Target, bacterial ribosome-binding factor A: MPERNAERTNRVAELIREFAAKFLARVDNHTSLITVTSASASPDLKRATIFITVMPEEKEEAVLKFVRRQRSELRGVLKKSMGIKTTPFVDFAIDKGEKNRQKIDELLRNG

Starting binder, a nanobody: DVQLQASGGGSVQAGGSLRLSCVASQNVSSFFNVGWYRQVPGSQRERVALIMPLGIEYAGSVEGRFTISRDNAKNSIYLQMNNLKPEDSAVYYCRAFDFTSYWGQGTQVTVSS

Predicted structure:
Amino acid sequence: MPERNAERTNRVAELIREFAAKFLARVDNHTSLITVTSASASPDLKRATIFITVMPEEKEEAVLKFVRRQRSELRGVLKKSMGIKTTPFVDFAIDKGEKNRQKIDELLRNG
Amino acid sequence: DVQLQASGGGSVQAGGSLRLSCVASQNVSSFFNVGWYRQVPGSQRERVALIMPLGIEYAGSVEGRFTISRDNAKNSIYLQMNNLKPEDSAVYYCRAFDFTSYWGQGTQVTVSS
């Protein structure tokens, strides 16, 4: 059933988001604020994307390169810890929607 | 920092049962994985049972005889051990982990013939 597959995919994606948030908290060099906001997984669970925001914004490209270098290590942890037969290959992307929301909230707090 | 306190070990005749308990100082539901391991002197600590987010695994030697469970309201992890055999004798350790592991101090199980 397509709906049942979507529920399983969403559950796996949420677990990946949680794993990624804890993983990044351990490897973070603390020069910027990195927040894992969500994750999505393909229906066949072979790929997943982890969405992040970065503060300050000018560190975004450097942080994205940094977290992308960690993809294999993160996948290794997922394989050992999730209890899933097929472990997705993970990638990172900037959460453009949340990035804009954070900017608006900052302007309102300062304005 | 998380502290785990294991209990419920003891001496029992072969064929008997024991229930091990492990109480965590913090909410045990915040860990992705919880499990029981055992060790005899001179050997590596081996996995006995593991609850992961999407599955439960048992060592082949205990499958069908042991049952792992967790009670998040009591912040506890359990191992029900039935039909115990002398080769089950060991120190049993509970573990809670994600990227960092926290171990209990162990509880001795001794099964006599």
């Amino acid at each position: 059933m397509p709906e049942r597959n979507a529920e399983r995919t969403n559950r796996v994606a949420e677990l990946i988001r949680e794993f990624a948030a804890k993983f990044l908290a351990r490897v973070d060099n603390h020069t910027s604020l990195i927040t894992v906001t969500s994750a999505s997984a393909s229906p066949d669970l072979k790929r997943a994307t982890i969405f992040i925001t970065v503060m300050p914004e000018e560190k975004e490209e450097a942080v994205l390169k940094f977290v992308r270098r960690q993809r294999s290590e993160l996948r290794g942890v997922l394989k050992k810890s999730m209890g899933i037969k097929t472990t997705p290959f993970v990638d990172f992307a900037i959460d453009k929607g949340e990035k804009n929301r954070q900017k608006i909230d900052e302007l309102l707090r300062n304005g | 920092d998380v502290q785990l306190q294991a209990s419920g070990g003891g001496s029992v005749q072969a064929g008997g049962s024991l229930r091990l308990s492990c109480v965590a100082s913090q909410n045990v539901s915040s860990f992705f994985n919880v499990g029981w391991y055992r060790q005899v002197p001179g050997s590596q600590r081996e996995r006995v049972a593991l609850i992961m987010p999407l599955g439960i695994e048992y060592a082949g030697s205990v499958e069908g005889r042991f049952t792992i469970s967790r009670d998040n309201a009591k912040n506890s992890i359990y191992l029900q051990m039935n039909n115990l055999k002398p080769e089950d004798s060991a120190v049993y350790y509970c573990r809670a982990f994600d990227f960092t592991s926290y171990w209990g101090q162990g509880t001795q199980v001794t099964v006599s013939s």

The site is mostly helical. One stretch of the target supplies R8, R11, V12, L15, E18, F19, K22, F23 and R26, and another supplies V77, K80, S81 and M82, followed by loop residues G83 and I84. Hydrophobic side chains here are interspersed with charged ones, mostly positive.

All structures are computed, so every effect on binding is a prediction, with no measurement behind it. Numbering runs sequentially along each chain, without an antibody scheme. Each round alters the parent sequence, the best design so far, and only an improvement replaces it.

## Round 1

The substitutions are N33->L in CDR1, P53->V in CDR2 and F99->Y in CDR3. N33 rests on target S81, P53 meets target L15 and M82 while its backbone hydrogen-bonds to R11, and F99 lies against target K22, F23, R26 and V77.

Once these are in place, the binder is predicted to hold the target more loosely. The variant cannot be placed reliably, so contacts offer no explanation. The starting sequence stays.

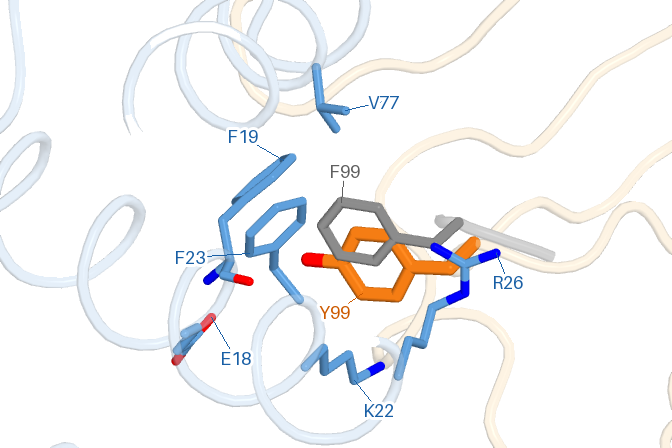
F99->Y overlaid on the parent pose near target F19, K22, F23 and R26, with the old side chain gray, the new one orange and target residues blue. Each close-up shows one of several predicted models, with close polar atoms joined by dashes; only those that persist from model to model count as bonds in the text.

## Round 2

P53->I and G55->K both alter CDR2. P53 contacts target R11, L15 and M82, while G55 grazes M82.

Under this pair, computed affinity moves downward, and no dependable complex emerges. Proline restricts the backbone and glycine permits unusual turns, so either replacement might reshape the loop.

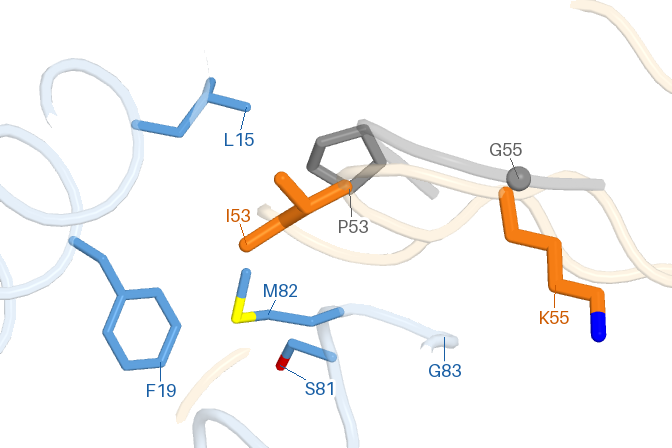
P53->I and G55->K beside target L15, F19, M82 and G83.

## Round 3

This round makes M52->Q, G55->T and D98->Y. M52 lies on target G83, G55 skims target M82, and D98 forms a salt bridge with target K22.

Set against the parent sequence, the variant is a stronger predicted binder, and all three substitutions carry forward. Q52 keeps the G83 contact and hydrogen-bonds to the backbone of target K80, T55 settles against G83, and Y98 lies along K22. The salt bridge goes, as does a backbone hydrogen bond from binder S30 to K22. The amide's new bond and the added packing plausibly outweigh these losses, though their shares are unknown.

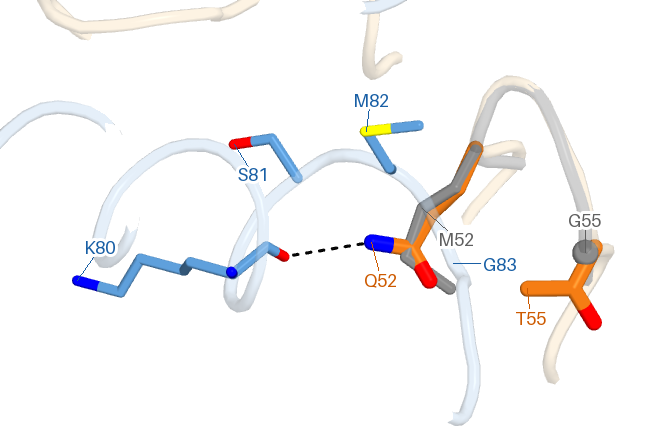
M52->Q and G55->T beside target K80, S81, M82 and G83.

## Round 4

S30->T comes with F99->L. S30, in CDR1, now has no lasting target contact, while F99 spans target K22, F23, R26 and V77.

For this variant, the modeled interface binds better, and both substitutions join the parent sequence. T30 brushes K22, and L99 retains R26 and V77. Binder Y98 gains packing against target F19 and V77 and a hydrogen bond to the F19 backbone. The smaller leucine may give tyrosine room to settle, but T30 could also contribute.

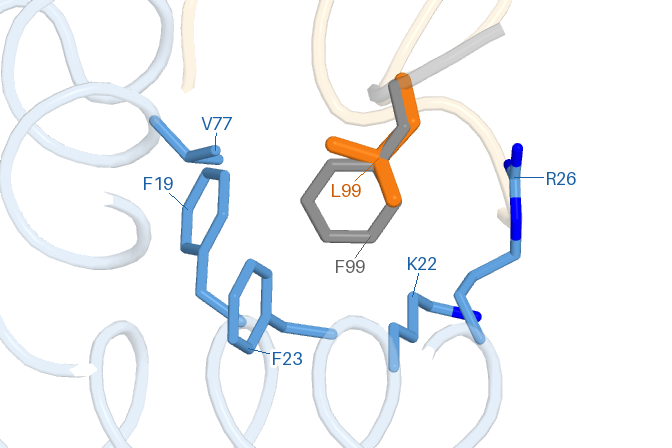
F99->L among target F19, K22, F23, R26 and V77.

## Round 5

The substitutions are L54->Q and Y98->V. L54, in CDR2, nestles among target R11, L15, M82 and I84, its backbone hydrogen-bonded to that of M82. Y98 touches target F19, K22 and V77 and bonds to the F19 and F23 backbones.

The predicted direction for binding is sharply downward, with no trustworthy placement. A polar amide may suit the leucine's hydrophobic surroundings poorly, and valine lacks tyrosine's reach and hydroxyl.

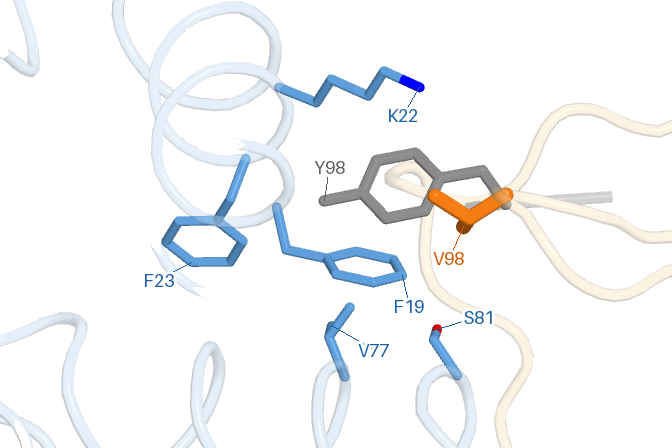
Y98->V near target F19, K22, F23 and V77.

## Round 6

N33->L accompanies Y98->I. In this parent sequence, N33 rests on target S81 and hydrogen-bonds to its backbone, while Y98 sits against target F19, K22 and V77.

With both introduced, the binder is expected to bind far more loosely. Its position is unresolved, but neither new side chain can hydrogen-bond, which may account for the drop.

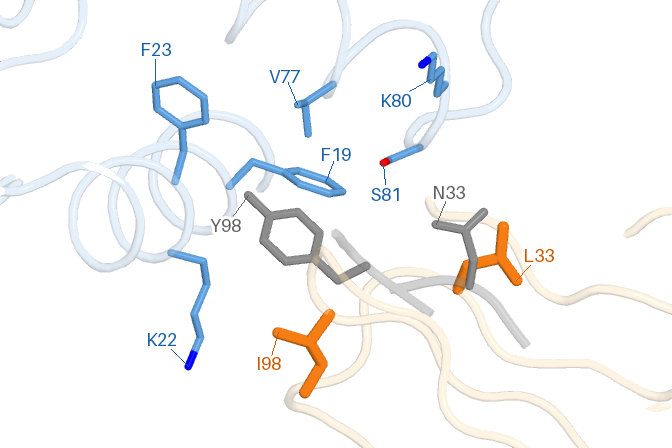
Y98->I and N33->L near target F19, K22, V77 and S81.

## Round 7

Each CDR receives a tyrosine: F32->Y, Q52->Y and F97->Y. F32 covers target E18, F19 and K22, Q52 bonds to the target K80 backbone, and F97 just reaches target S81.

Under these substitutions, predicted affinity falls steeply, and the new contacts are uncertain. A buried hydroxyl at 32 or a bulky ring replacing the amide at 52 could be costly, but no single tyrosine can be blamed.

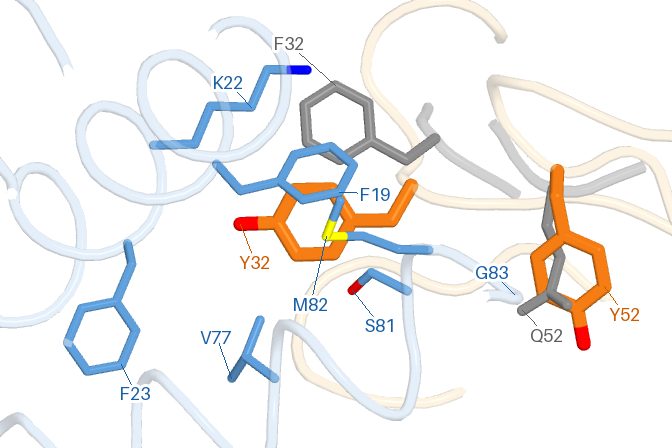
F32->Y and Q52->Y near target F19, K22, S81 and G83.

## Round 8

F97->M and L99->S both alter CDR3. F97 lightly touches target S81, and L99 leans on target R26 and V77.

Compared with the parent sequence, this is a much weaker predicted binder, without a settled orientation. Small, polar serine probably gives up hydrophobic packing at V77, although losing the ring at 97 may matter too.

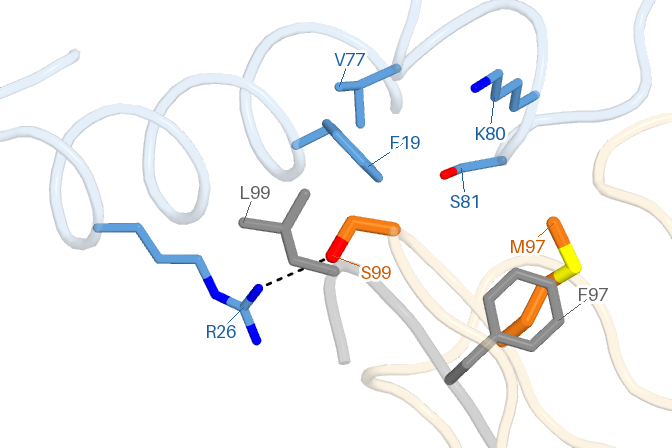
L99->S and F97->M near target R26, V77, K80 and S81.

## Round 9

CDR1 takes T30->Q and F32->S. T30 grazes target K22, and F32 lies across target E18, F19 and K22.

For this variant, the computed interface binds far worse, and its geometry is unreliable. Removing the aromatic ring seems the likelier cause, given how little T30 touches.

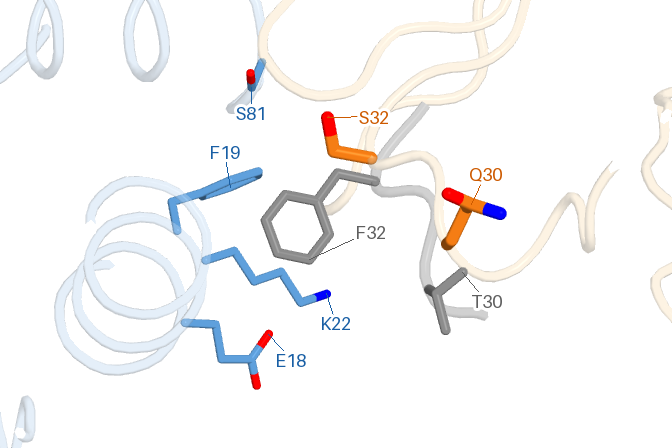
F32->S and T30->Q near target E18, F19 and K22.

## Round 10

P53->F and L54->I change neighbors in CDR2. Both original residues contact target R11, L15 and M82, with P53 also reaching F19 and L54 reaching I84.

Predicted binding heads steeply downward, and the model finds no convincing fit. Isoleucine preserves hydrophobicity but branches nearer the backbone, and phenylalanine is much larger than proline, so shape may be the problem.

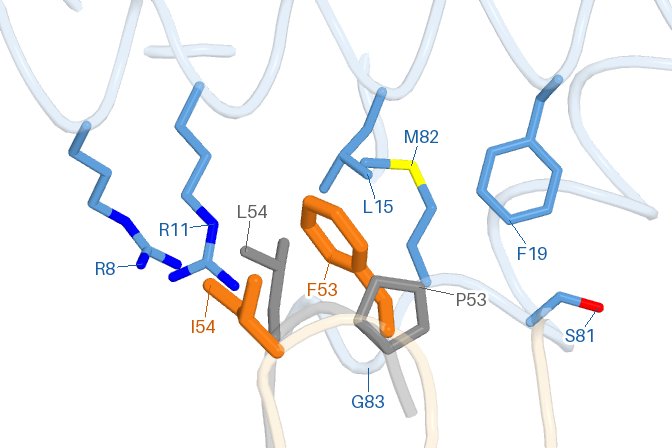
P53->F and L54->I overlaid on the parent pose near target R11, L15, F19 and M82.

## Round 11

This round pairs T30->V with L54->K. T30 skims target K22, while L54 sits among target R11, L15, M82 and I84.

Once both are made, the binder is predicted to hold on much more loosely. No reliable structure results, but lysine would bring positive charge into a hydrophobic patch beside R11, a plausible penalty.

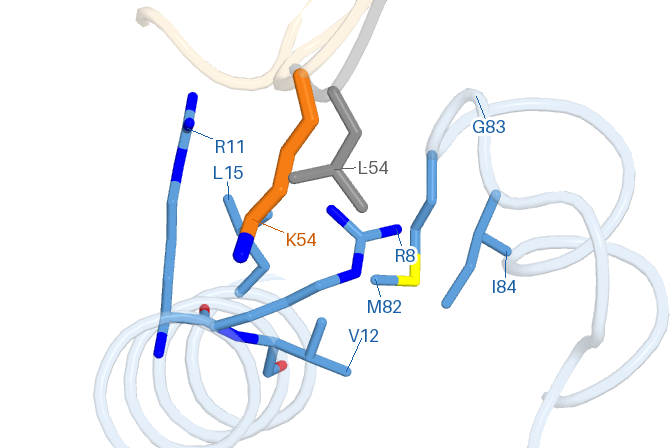
L54->K overlaid on the parent pose near target R8, R11, L15, M82 and I84.

## Round 12

The substitutions are N33->S and T100->Y. N33 hydrogen-bonds to the target S81 backbone, and T100, in CDR3, to target R26.

Under this pair, computed affinity drops a long way, leaving the contacts undetermined. Both replacements can still hydrogen-bond, but serine may be too short and tyrosine too long for the same partners.

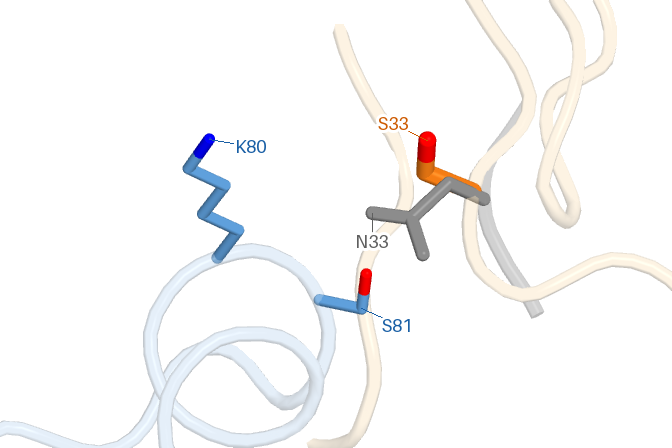
N33->S overlaid on the parent pose beside target K80 and S81.

## Round 13

Q52->N comes with Y98->L. Q52 touches target G83 and bonds to the K80 backbone, while Y98 bonds to the backbones of target F19 and F23.

Next to the parent sequence, the variant is predicted to be a far weaker binder, with no clear docking position. The shorter amide may fail to reach K80, and leucine offers neither ring nor hydroxyl.

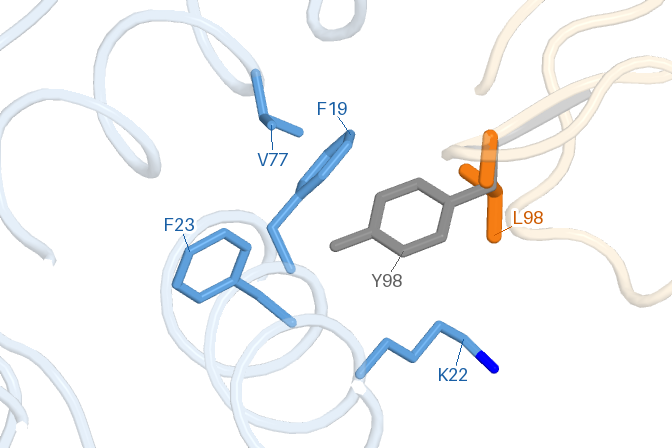
Y98->L overlaid on the parent pose near target F19, K22, F23 and V77.

## Round 14

This round makes F32->H, N33->R and F97->I. F32 rests on target E18, F19 and K22, N33 bonds to target S81, and F97 brushes that same serine.

The resulting interface is expected to bind much worse and cannot be modeled with confidence. Histidine makes a packing position more polar, and arginine adds bulk and positive charge near target K80. Either could hurt, as could the change at 97.

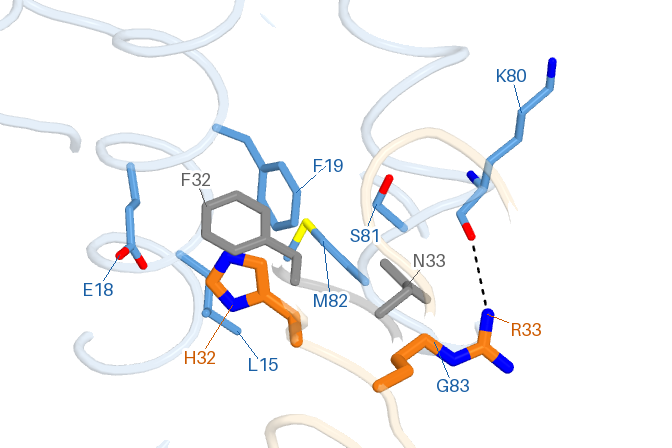
F32->H and N33->R near target E18, F19, K80 and S81.

## Round 15

T30->D accompanies Y98->G. T30 makes marginal contact with target K22, whereas Y98 presses against target F19, K22 and V77.

The computed direction for binding is strongly downward, and the arrangement is uncertain. Any attraction between aspartate and K22 apparently cannot offset removing the tyrosine side chain and loosening CDR3.

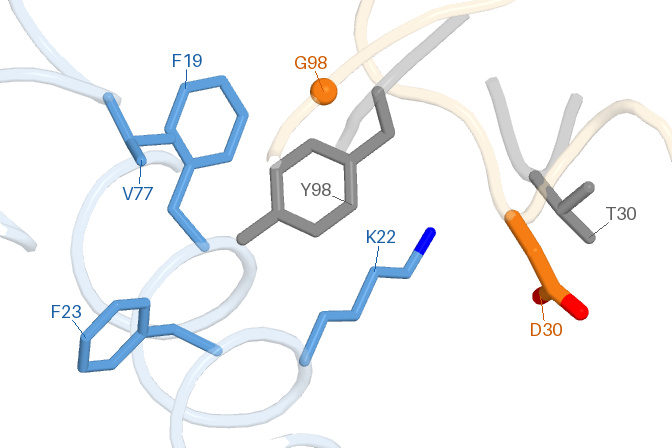
Y98->G and T30->D near target F19, K22, F23 and V77.

## Round 16

The substitutions are N33->G, P53->L and Y98->F. N33 bonds to the target backbone at S81, and Y98 at F19 and F23. P53 lies against target L15, F19 and M82.

With all three installed, predicted binding is far looser, and no placement is credible. Keeping a ring at 98 is not enough in this combination. Lost hydrogen bonds or a less rigid CDR2 may be responsible.

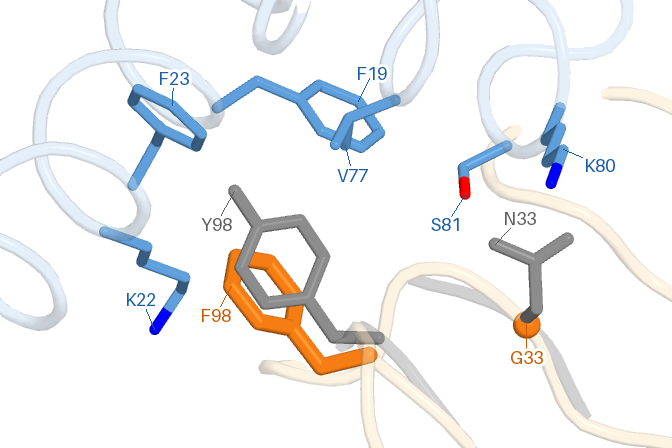
Y98->F and N33->G overlaid on the parent pose near target F19, F23 and S81.

## Round 17

CDR2 takes P53->K and L54->F. The original pair covers target L15 and M82, with backbone hydrogen bonds to target R11 and M82.

Under these substitutions, modeled affinity moves sharply downward, without a well-defined complex. Lysine may be unwelcome on this nonpolar surface near R11, and a rigid ring may not fit where leucine does.

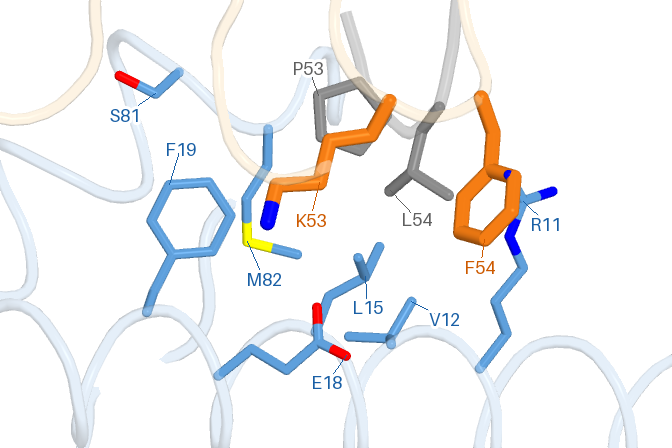
L54->F and P53->K overlaid on the parent pose near target R11, L15, F19 and M82.

## Round 18

N33->D and Y98->R introduce charges. N33 bonds to the target S81 backbone, and Y98 lies along target F19, K22 and V77.

Set against the parent sequence, still the one from round 4, this is a much weaker predicted binder. Its contacts are unresolved, but aspartate lacks the amide's hydrogen-bond donor, and arginine could be repelled by K22.

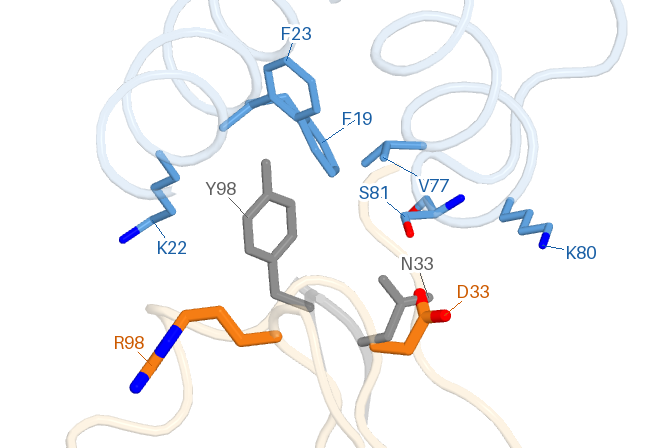
Y98->R and N33->D overlaid on the parent pose near target F19, K22, K80 and S81.

## Round 19

CDR3 takes F97->Y and L99->F. F97 grazes target S81, and L99 rests on target R26 and V77.

For this variant, the interface is predicted to bind far better, and both substitutions are kept. Y97 lies against target K80 and hydrogen-bonds to it, while the restored F99 spans target F19, K22, F23, R26 and V77. Binder Y98 gains a hydrogen bond to target E18. In CDR1, F31 moves onto target L15 and E18 as F32 leaves E18, F19 and K22.

The new hydroxyl and broader aromatic packing plausibly work together. Context seems to matter, since Y97 is part of a predicted loss in round 7 and removing F99 is part of a predicted gain in round 4.

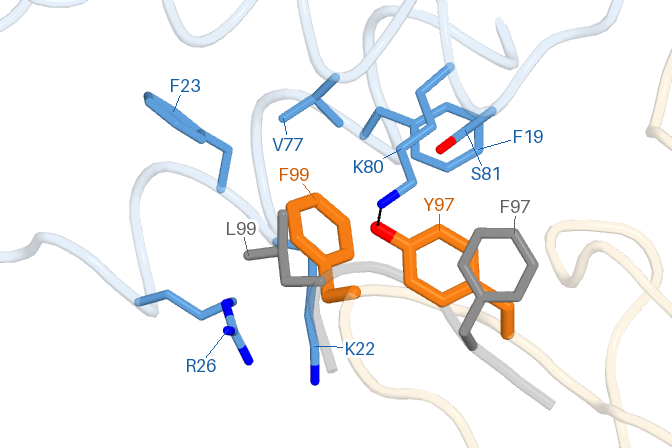
L99->F and F97->Y among target F19, K22, F23, R26, V77 and K80.

## Final design

The best design overall comes from round 19: DVQLQASGGGSVQAGGSLRLSCVASQNVSTFFNVGWYRQVPGSQRERVALIQPLTIEYAGSVEGRFTISRDNAKNSIYLQMNNLKPEDSAVYYCRAYYFTSYWGQGTQVTVSS

It carries S30->T, M52->Q, G55->T, F97->Y and D98->Y. It is predicted to bind far better than the start, and its interface is modeled with confidence.

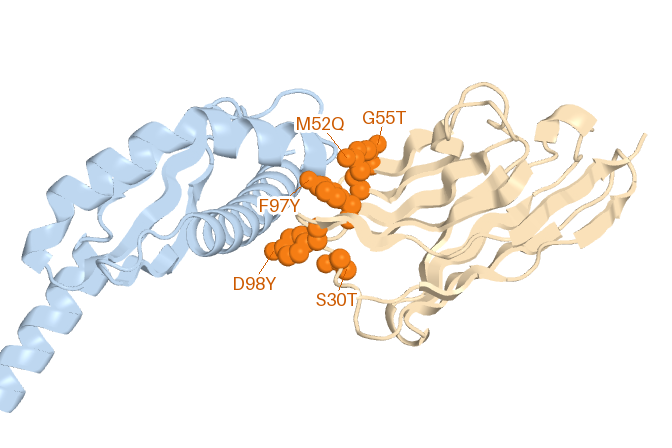
The whole final complex, with the target pale blue, the binder pale orange and side chains that differ from the start as orange spheres.

## What this target wants

The predictions favor an aromatic CDR3. Binder F99 covers the hydrophobic surface around target F19, F23 and V77. Y97 and Y98 lie along target K80 and K22, whose long carbon chains suit rings, and hydrogen-bond to K80 and E18 respectively. From CDR1, F31 adds a ring against target L15 and E18.

In CDR2, they favor compact, nonpolar P53 and L54 over target L15 and M82, with L54 bonded backbone to backbone with M82 and T55 resting on target G83. Neutral amides of suitable length, binder N33 and Q52, reach the target backbone at S81 and K80.

The predictions disfavor variants that replace P53 or L54, even with other hydrophobic residues, or that give up N33, Q52 or Y98. Serine at 32 or 99 also accompanies large predicted losses, as does added positive charge at 33, 53, 54 or 98. The site is already basic, and binder R95 remains close to target K80, a possible repulsion left untested. Because every round combines substitutions, these preferences for individual positions remain inferences.